# Fitting a nanobody to the helical surface of an Hpt domain

The surface this nanobody covers lies on an Hpt domain protein from Cyanophyceae. It spans two helical stretches and their adjoining loops, mixing nonpolar side chains with charged and polar groups.

Target sequence: MLKAHGRQDYTDTLSTETLSTEFDWQQLQQLAGGDAEFEAELLAMFLNDARNSLRLLEGAIASKKLETIESVAHSLRGASANVGASAIANTAFELEHAARAGKTFSAFGLVREIDSYCQKIQAQLQAQI

Starting nanobody sequence: QVQLVESGGGLVQAGGSLRLSCAASGFTFDDSFMWWYRQAPGKEREWVAAIFGIYDRKWYADSVKGRFTISRDNAKNTVYLQMNSLKPEDTAVYYCNVNVGETGRDEPEYWGQGTQVTVSA

Here is the predicted structure of the unmutated complex.
Amino acid sequence: MLKAHGRQDYTDTLSTETLSTEFDWQQLQQLAGGDAEFEAELLAMFLNDARNSLRLLEGAIASKKLETIESVAHSLRGASANVGASAIANTAFELEHAARAGKTFSAFGLVREIDSYCQKIQAQLQAQI
Amino acid sequence: QVQLVESGGGLVQAGGSLRLSCAASGFTFDDSFMWWYRQAPGKEREWVAAIFGIYDRKWYADSVKGRFTISRDNAKNTVYLQMNSLKPEDTAVYYCNVNVGETGRDEPEYWGQGTQVTVSA
Repeated sequence: MLKAHGRQDYTDTLSTETLSTEFDWQQLQQLAGGDAEFEAELLAMFLNDARNSLRLLEGAIASKKLETIESVAHSLRGASANVGASAIANTAFELEHAARAGKTFSAFGLVREIDSYCQKIQAQLQAQI
Repeated sequence: QVQLVESGGGLVQAGGSLRLSCAASGFTFDDSFMWWYRQAPGKEREWVAAIFGIYDRKWYADSVKGRFTISRDNAKNTVYLQMNSLKPEDTAVYYCNVNVGETGRDEPEYWGQGTQVTVSA
């Protein structure tokens, strides 16, 4: 059951110059047809999927399963681009290439960067109670 | 220069225990990802366990989960592999491994010389 709360549009808050380079809020607004509740639902679903991907990536790095790192990063890049998570999409692109080059040290650093971006998005969603 | 030196291998009966050590030097130990691998005669080198120092995160291959424990002592720049309930199929040379570098740069890989573990039936 969807929450029936009204909620404030936080795109202006997160669209500060620093945040707007990390996230394309217009992309999300267009995807959701301008419906702020649907935007929040799309982000929540994306964050859940992204956190699952991060868990898979950590395990794959630990076992040096480079093809798994590449595949999961590729999928995360596409999902991130769809919702406007530009920083995550760009970082996932770098992660995909690091995996192809066998760079496990860089790959873990990039996974931590993606996690940091996810935490920022999660904090924004929680501020909309 | 990066050095990894494994020790603690030996001969043990099935069901027994051994503790391997990997003494490390020549890189920033505290924030490194370190691995144990093993290679049985005629087989490819296989991953056993990994540890990431900053967060104390640990990972294990399915074949050793519940029997092996990886740990580290940052004061001694040493990674350990506690191996319990050993089986003949654990017989192998055990190697310590690290990738050293900075994000976006070449990441040379280093291996120790290995330590032999032999588990008799």

All structures and outcomes here are computed predictions, and none comes from an experiment. Numbering runs sequentially along each chain and follows no antibody scheme. Target residues are identified as such, and all others belong to the binder, whose binding loops are CDR1, CDR2 and CDR3. Each step makes one or more substitutions in the incumbent, the best design so far, and is compared with it.

## CDR1 against the two helices

What does Trp35Asp do in CDR1?

Prediction: It is expected to reduce affinity sharply, so the starting design remains the incumbent. Trp35 donates a hydrogen bond to the backbone of target Ala62 and rests against target Lys64. Aspartate has neither the donor nor the broad ring, which may explain the loss. The variant cannot be placed reliably on the target, so its contacts are unknown.

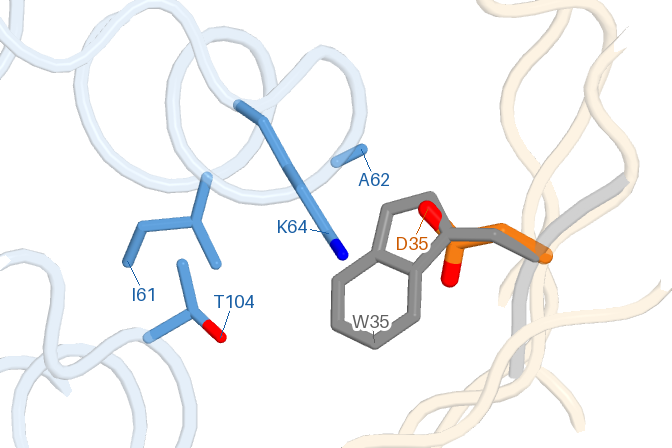
Trp35Asp is overlaid on the earlier pose near target Ile61, Ala62, Lys64 and Thr104, with the old side chain gray, the new one orange and target residues blue. Each close-up shows one of several predicted models, with close polar atoms joined by dashes; the description keeps to bonds found in a majority of the models.

How does the nearby Phe33Ile fare?

Prediction: This substitution is expected to enhance affinity greatly, and it enters the incumbent. Phe33 lies against target Ile61, Ala62 and Phe108, whereas isoleucine keeps only the last of these. The binder's Phe52 now settles against target Glu58, Ile61 and Ala62. A smaller hydrophobic side chain at 33 plausibly leaves room for that neighboring ring to reach the helix.

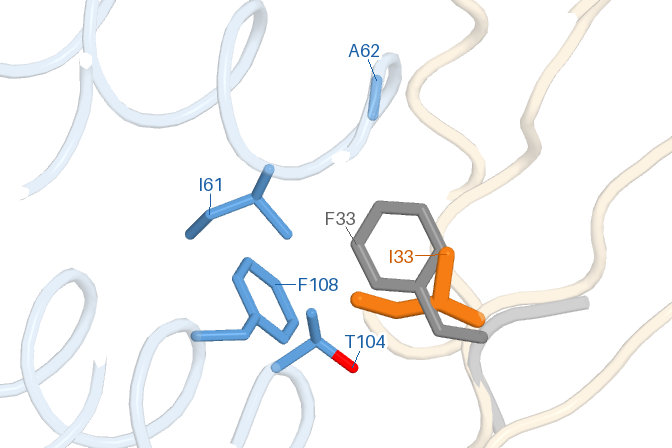
Phe33Ile is shown with target Ile61, Ala62, Thr104 and Phe108.

## The polar contacts of CDR3 and CDR2

What follows from Asn99Leu in CDR3?

Prediction: A large reduction in affinity is expected, and Asn99 stays. Its amide hydrogen-bonds to target Lys64 and Thr104, while leucine only leans on the threonine. Elsewhere, Tyr37 gains contact with target Lys64, and Trp59 loses a hydrogen bond to target Glu58. A bulky nonpolar group may be a poor fit beside the lysine's charge.

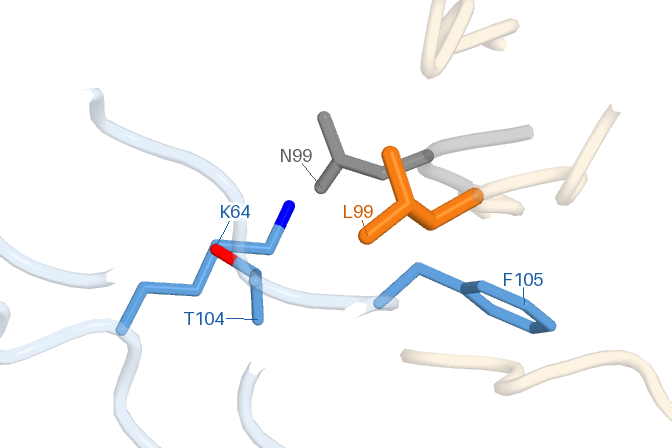
Asn99Leu appears beside target Lys64, Thr104 and Phe105.

What happens with Tyr55Ser/Glu107Asn, which spans CDR2 and CDR3?

Prediction: The pair is expected to reduce affinity greatly and is dropped. In the incumbent, Tyr55 hydrogen-bonds to target Glu58 and touches target Phe108. Glu107 lies along target Lys103 and Phe105, bonding to the backbone of target Thr104, Phe105 and Ser106 and to that serine's side chain. No dependable binding arrangement emerges for the variant, and this step alone cannot apportion the loss.

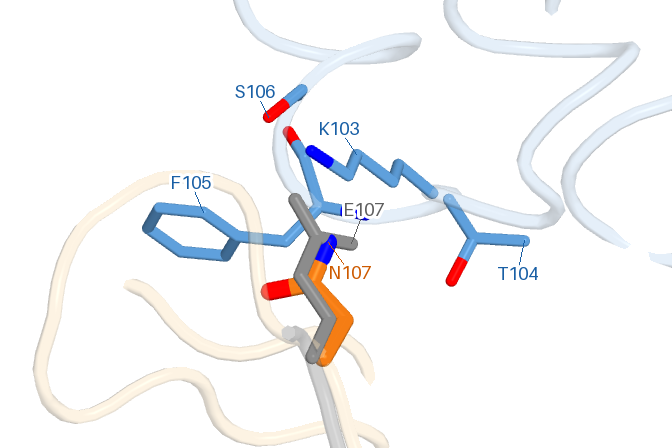
Glu107Asn is overlaid on the earlier pose with target Lys103, Thr104, Phe105 and Ser106.

What does Glu107Asn do alone?

Prediction: By itself it is expected to reduce affinity steeply, leaving the incumbent in place. The binder's position again becomes uncertain, so this substitution suffices for a large loss. Glu107 meets the start of a target helix, where exposed backbone NH groups favor a negative charge. Asparagine, shorter and neutral, probably cannot cap the helix in the same way.

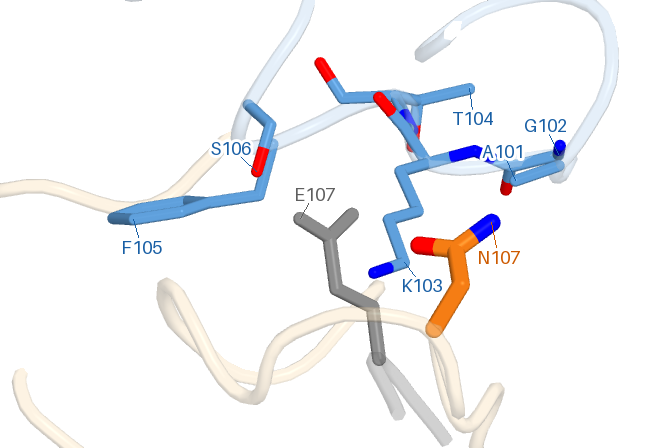
Glu107Asn is laid onto the earlier pose beside the target stretch from Ala101 to Ser106.

How does Tyr55Glu/Asn99Thr compare?

Prediction: Affinity is expected to stay about the same, and neither substitution is kept. Glu55 has no lasting contact in place of tyrosine's with target Glu58 and Phe108. Thr99 gives up asparagine's hydrogen bonds and only grazes target Lys64, Thr104 and Phe105. Tyr37 meets target Lys64, while Ile54 leaves target Phe108. The contacts do not explain why these losses cost so little, but the bonds of Asn99 appear dispensable in this pairing.

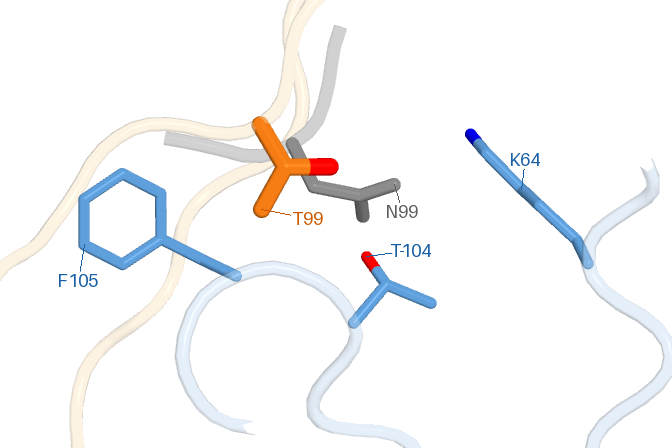
Asn99Thr is shown near target Lys64, Thr104 and Phe105.

What is the effect of Asp106Ser in CDR3?

Prediction: No appreciable change in affinity is expected, so Asp106 remains. Neither aspartate nor serine engages the target consistently. Although it adjoins Glu107, this negative charge seems to contribute little.

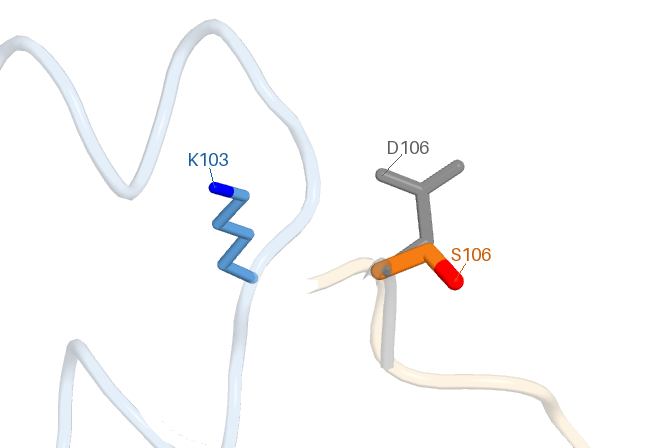
Asp106Ser is drawn with target Lys103.

What comes of Arg57Ser in CDR2?

Prediction: It is expected to enhance affinity, and the incumbent now carries Phe33Ile/Arg57Ser. Arginine lies against target Glu58 and forms a salt bridge with it, while serine offers the same residue a hydrogen bond. A salt bridge can cost much of what it earns, because charged groups must shed water and a long side chain must hold still. Serine may satisfy the glutamate more cheaply.

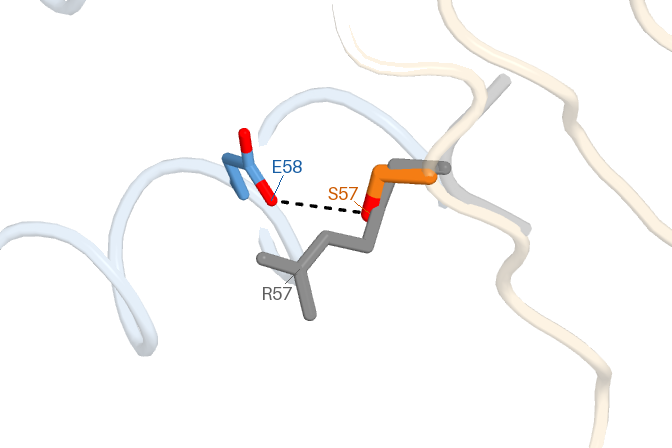
Arg57Ser is shown beside target Glu58.

How does the design respond to Glu107Ala?

Prediction: Expected affinity is greatly reduced, and the glutamate is retained. Alanine makes no stable contact with the target stretch from Lys103 to Ser106, and Asn99 also loses its hydrogen bond to target Lys64. A methyl group cannot accept hydrogen bonds, which supports the inference that the carboxylate anchors this part of CDR3.

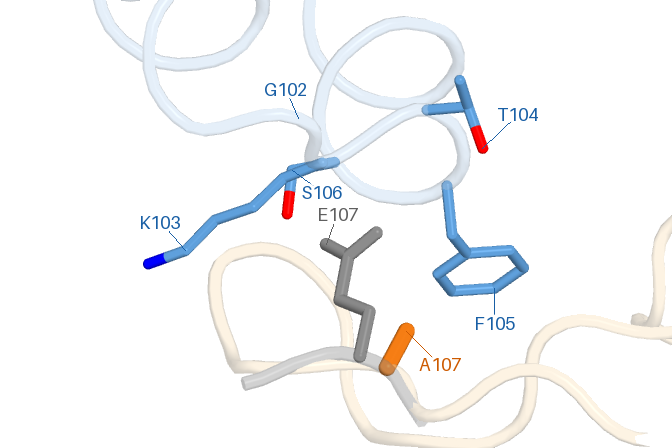
Glu107Ala appears with target Gly102, Lys103, Thr104, Phe105 and Ser106.

## Around target Ala62, Phe105 and Phe108

What does Trp35Glu do in CDR1?

Prediction: This step is expected to reduce affinity severely, so Trp35 stays. The variant has no trustworthy placement on the target. Glutamate reaches farther than aspartate, but it likewise cannot donate a hydrogen bond to the backbone of target Ala62 or lay a ring against target Lys64. The nearby positive charge apparently does not make this a good site for an acid.

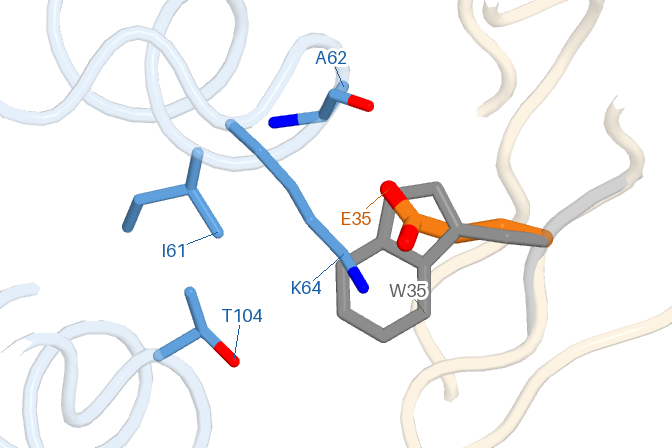
Trp35Glu is overlaid on the earlier pose near target Ile61, Ala62, Lys64 and Thr104.

What about Gly53Ser in CDR2?

Prediction: It is expected to reduce affinity and is set aside. Glycine just brushes target Phe108, and serine has no persistent target contact. So small a difference does not explain the result, though an effect on loop shape is possible.

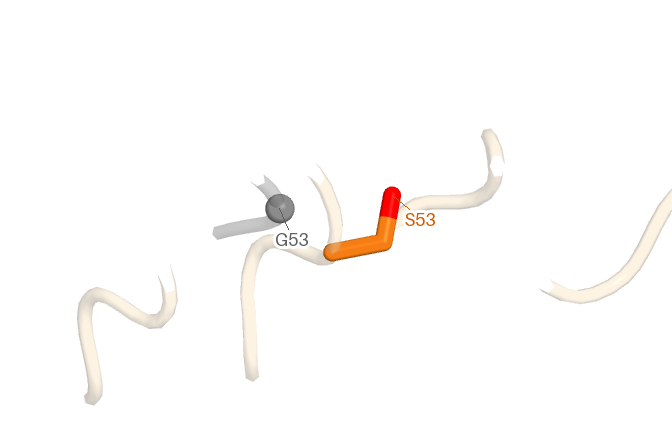
Gly53Ser is shown with no target residue close enough to draw.

How does Phe52Tyr/Gly101Phe fare across CDR2 and CDR3?

Prediction: Together they are expected to reduce affinity greatly, and both are discarded. Phe52 covers target Glu58, Ile61, Ala62 and Phe108, but tyrosine retains only the last. Phe101 presses on target Phe105, which glycine scarcely reaches. Trp59 gains contact with target Phe108 as Tyr55 loses it, Ile54 leaves target Arg112, and Ser57 loses its bond to target Glu58. The added hydroxyl may disrupt the snug fit at 52, although neither substitution is tested alone.

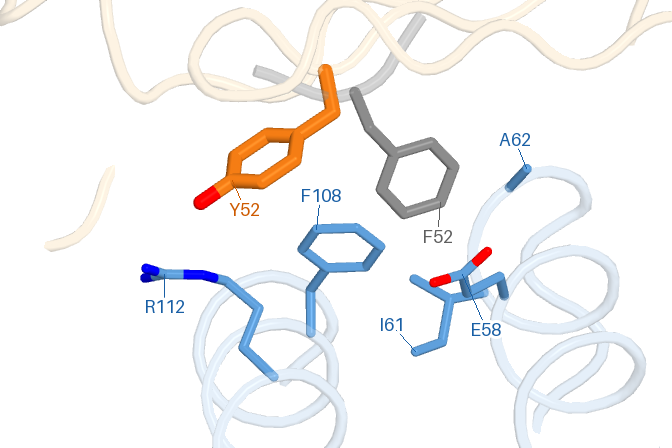
Phe52Tyr is shown among target Glu58, Ile61, Ala62, Phe108 and Arg112.

What does Gly101Leu do in CDR3?

Prediction: Expected affinity is essentially unchanged, and the incumbent keeps Gly101. Leucine turns a glancing touch on target Phe105 into closer packing. Extra hydrophobic contact here seems to bring no net benefit.

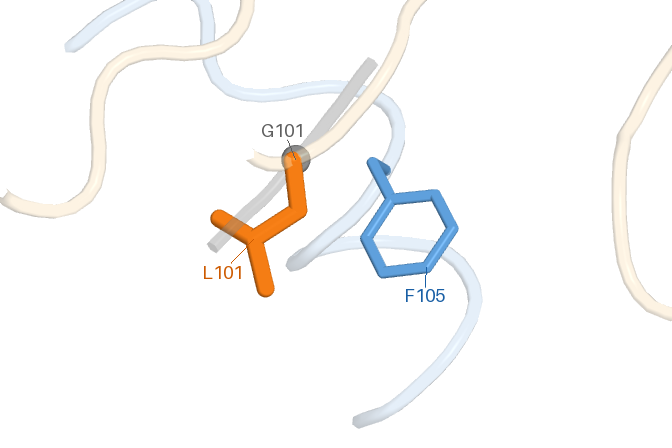
Gly101Leu is drawn next to target Phe105.

What results from Ile33Ala/Glu107Asn?

Prediction: The combination is expected to reduce affinity sharply and is not carried forward. Ala33 still meets target Phe108, but Asn107 loses the glutamate's hydrogen bonds and merely skims target Phe105 and Gly109. The whole binder shifts. Asp31 forms a salt bridge with target Arg112, Gly101 makes a backbone hydrogen bond with that arginine, and Ile54 reaches target Asp115. Meanwhile Trp35 comes off target Lys64, and target Ala62 loses its bond with Trp47 and its contact with Ala50. The new contacts evidently do not compensate. Since Glu107Asn is damaging alone, the role of Ile33Ala remains unclear.

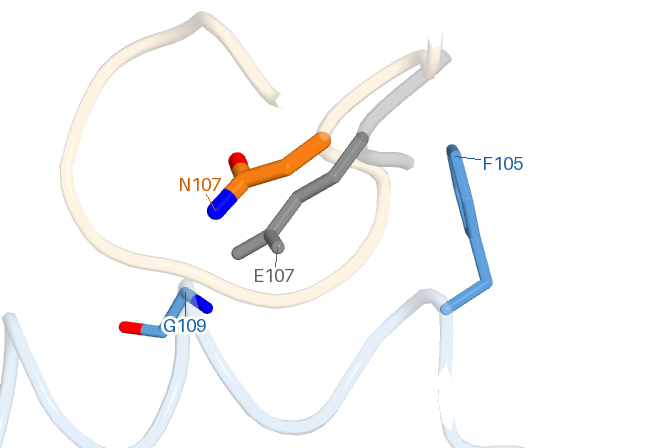
Glu107Asn is shown near target Phe105 and Gly109, with the old binder laid onto the new pose.

How does Phe52Trp/Glu107Ile compare with the incumbent?

Prediction: A large reduction in affinity is expected, and the incumbent stands. The modelled complex is too uncertain to read contacts from. Isoleucine cannot reproduce glutamate's bonds to target Thr104, Phe105 and Ser106, and tryptophan may crowd the space by target Ile61 and Ala62. Losing Glu107 could be enough, so this step says little about tryptophan at 52.

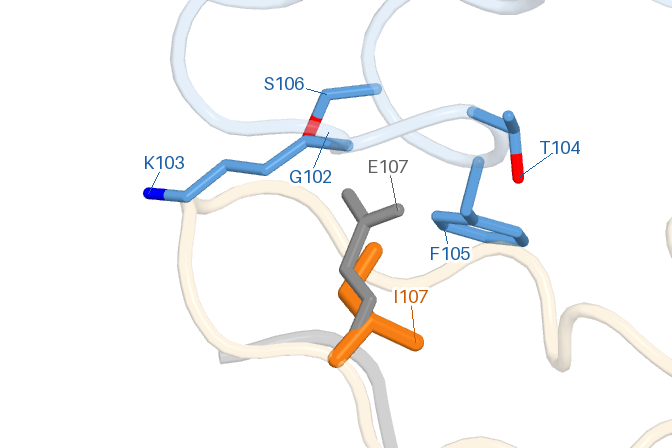
Glu107Ile is overlaid on the earlier pose beside the target stretch from Gly102 to Ser106.

## CDR2 between target Glu58 and Arg112

What happens with Ser57Tyr?

Prediction: Tyrosine is expected to reduce affinity greatly, so Ser57 remains. The ring rests against target Glu58 without replacing serine's hydrogen bond, and Ile54 loses contact with target Arg112. With serine also favored over arginine, this site seems to suit a small polar side chain better than a bulky one.

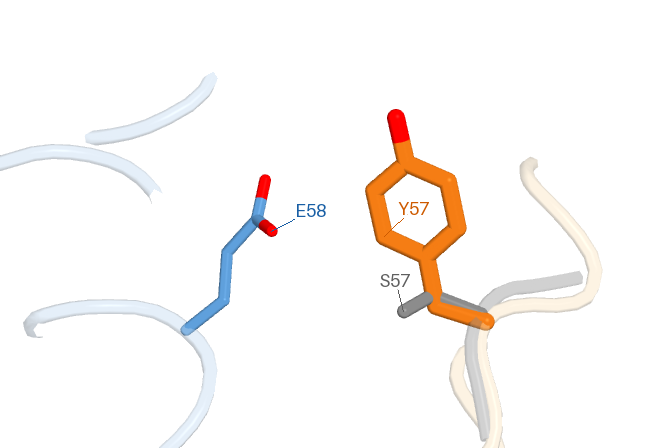
Ser57Tyr is shown beside target Glu58.

What follows from Gly53Leu/Tyr55Ser?

Prediction: The pair is expected to enhance affinity, and both substitutions join the incumbent. Leu53 has no sustained target contact, whereas glycine lightly touches target Phe108. Tyr55, by this stage, lies against target Phe108 and Arg112 and hydrogen-bonds to target Asp115, while serine only grazes the phenylalanine. These diminished contacts do not explain the gain. The loop may adopt a more comfortable shape, but neither substitution can be credited separately.

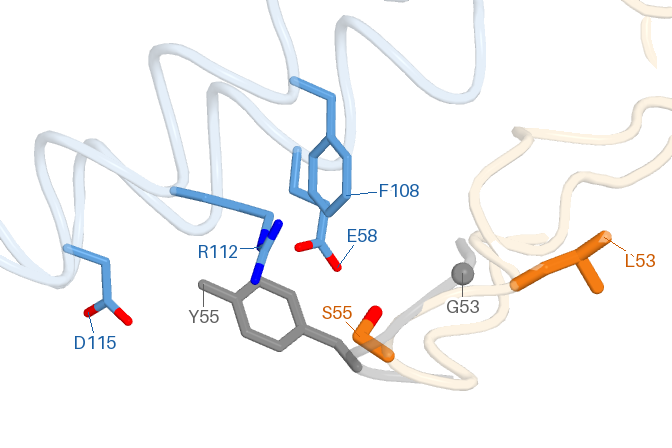
Gly53Leu/Tyr55Ser is shown with target Glu58, Phe108, Arg112 and Asp115.

## The whole interface

The best design overall carries Phe33Ile/Gly53Leu/Tyr55Ser/Arg57Ser. Together these are expected to enhance affinity greatly over the start, and the interface is modelled with confidence.

Final sequence: QVQLVESGGGLVQAGGSLRLSCAASGFTFDDSIMWWYRQAPGKEREWVAAIFLISDSKWYADSVKGRFTISRDNAKNTVYLQMNSLKPEDTAVYYCNVNVGETGRDEPEYWGQGTQVTVSA

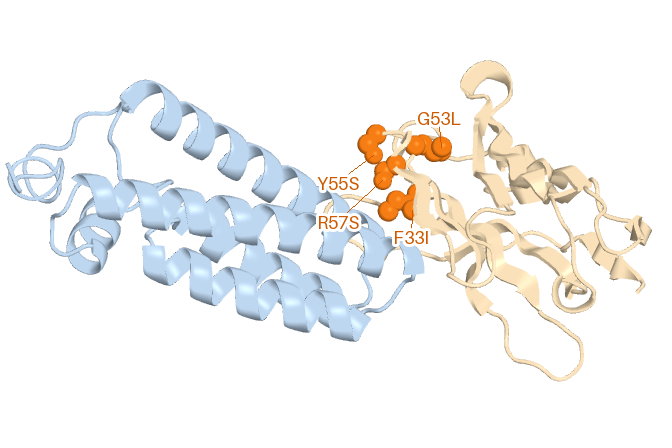
The final complex shows the target in pale blue and the binder in pale orange, with side chains that differ from the start as orange spheres.

The predictions favor a binder with two anchors. One is glutamate at 107, capping the target helix at Thr104 to Ser106. The other is tryptophan at 35, bonding to the backbone of target Ala62 and resting on target Lys64 and Thr104. They also favor a compact hydrophobic residue, isoleucine, at 33, beside a Phe52 that spans both helices. Trp47, Ala50 and Trp59 surround target Ala62, and Asn97 and Glu109 engage target Lys64, though none of these binder positions is varied.

In CDR2, the predictions prefer a small hydrogen-bond donor at 57 facing target Glu58, along with Leu53 and Ser55 as a pair. They are indifferent to leucine at 101 and serine at 106. They argue against replacing Glu107 and against acids at 35, leucine at 99, serine at 53, bulky residues at 57 and, less certainly, anything larger than phenylalanine at 52.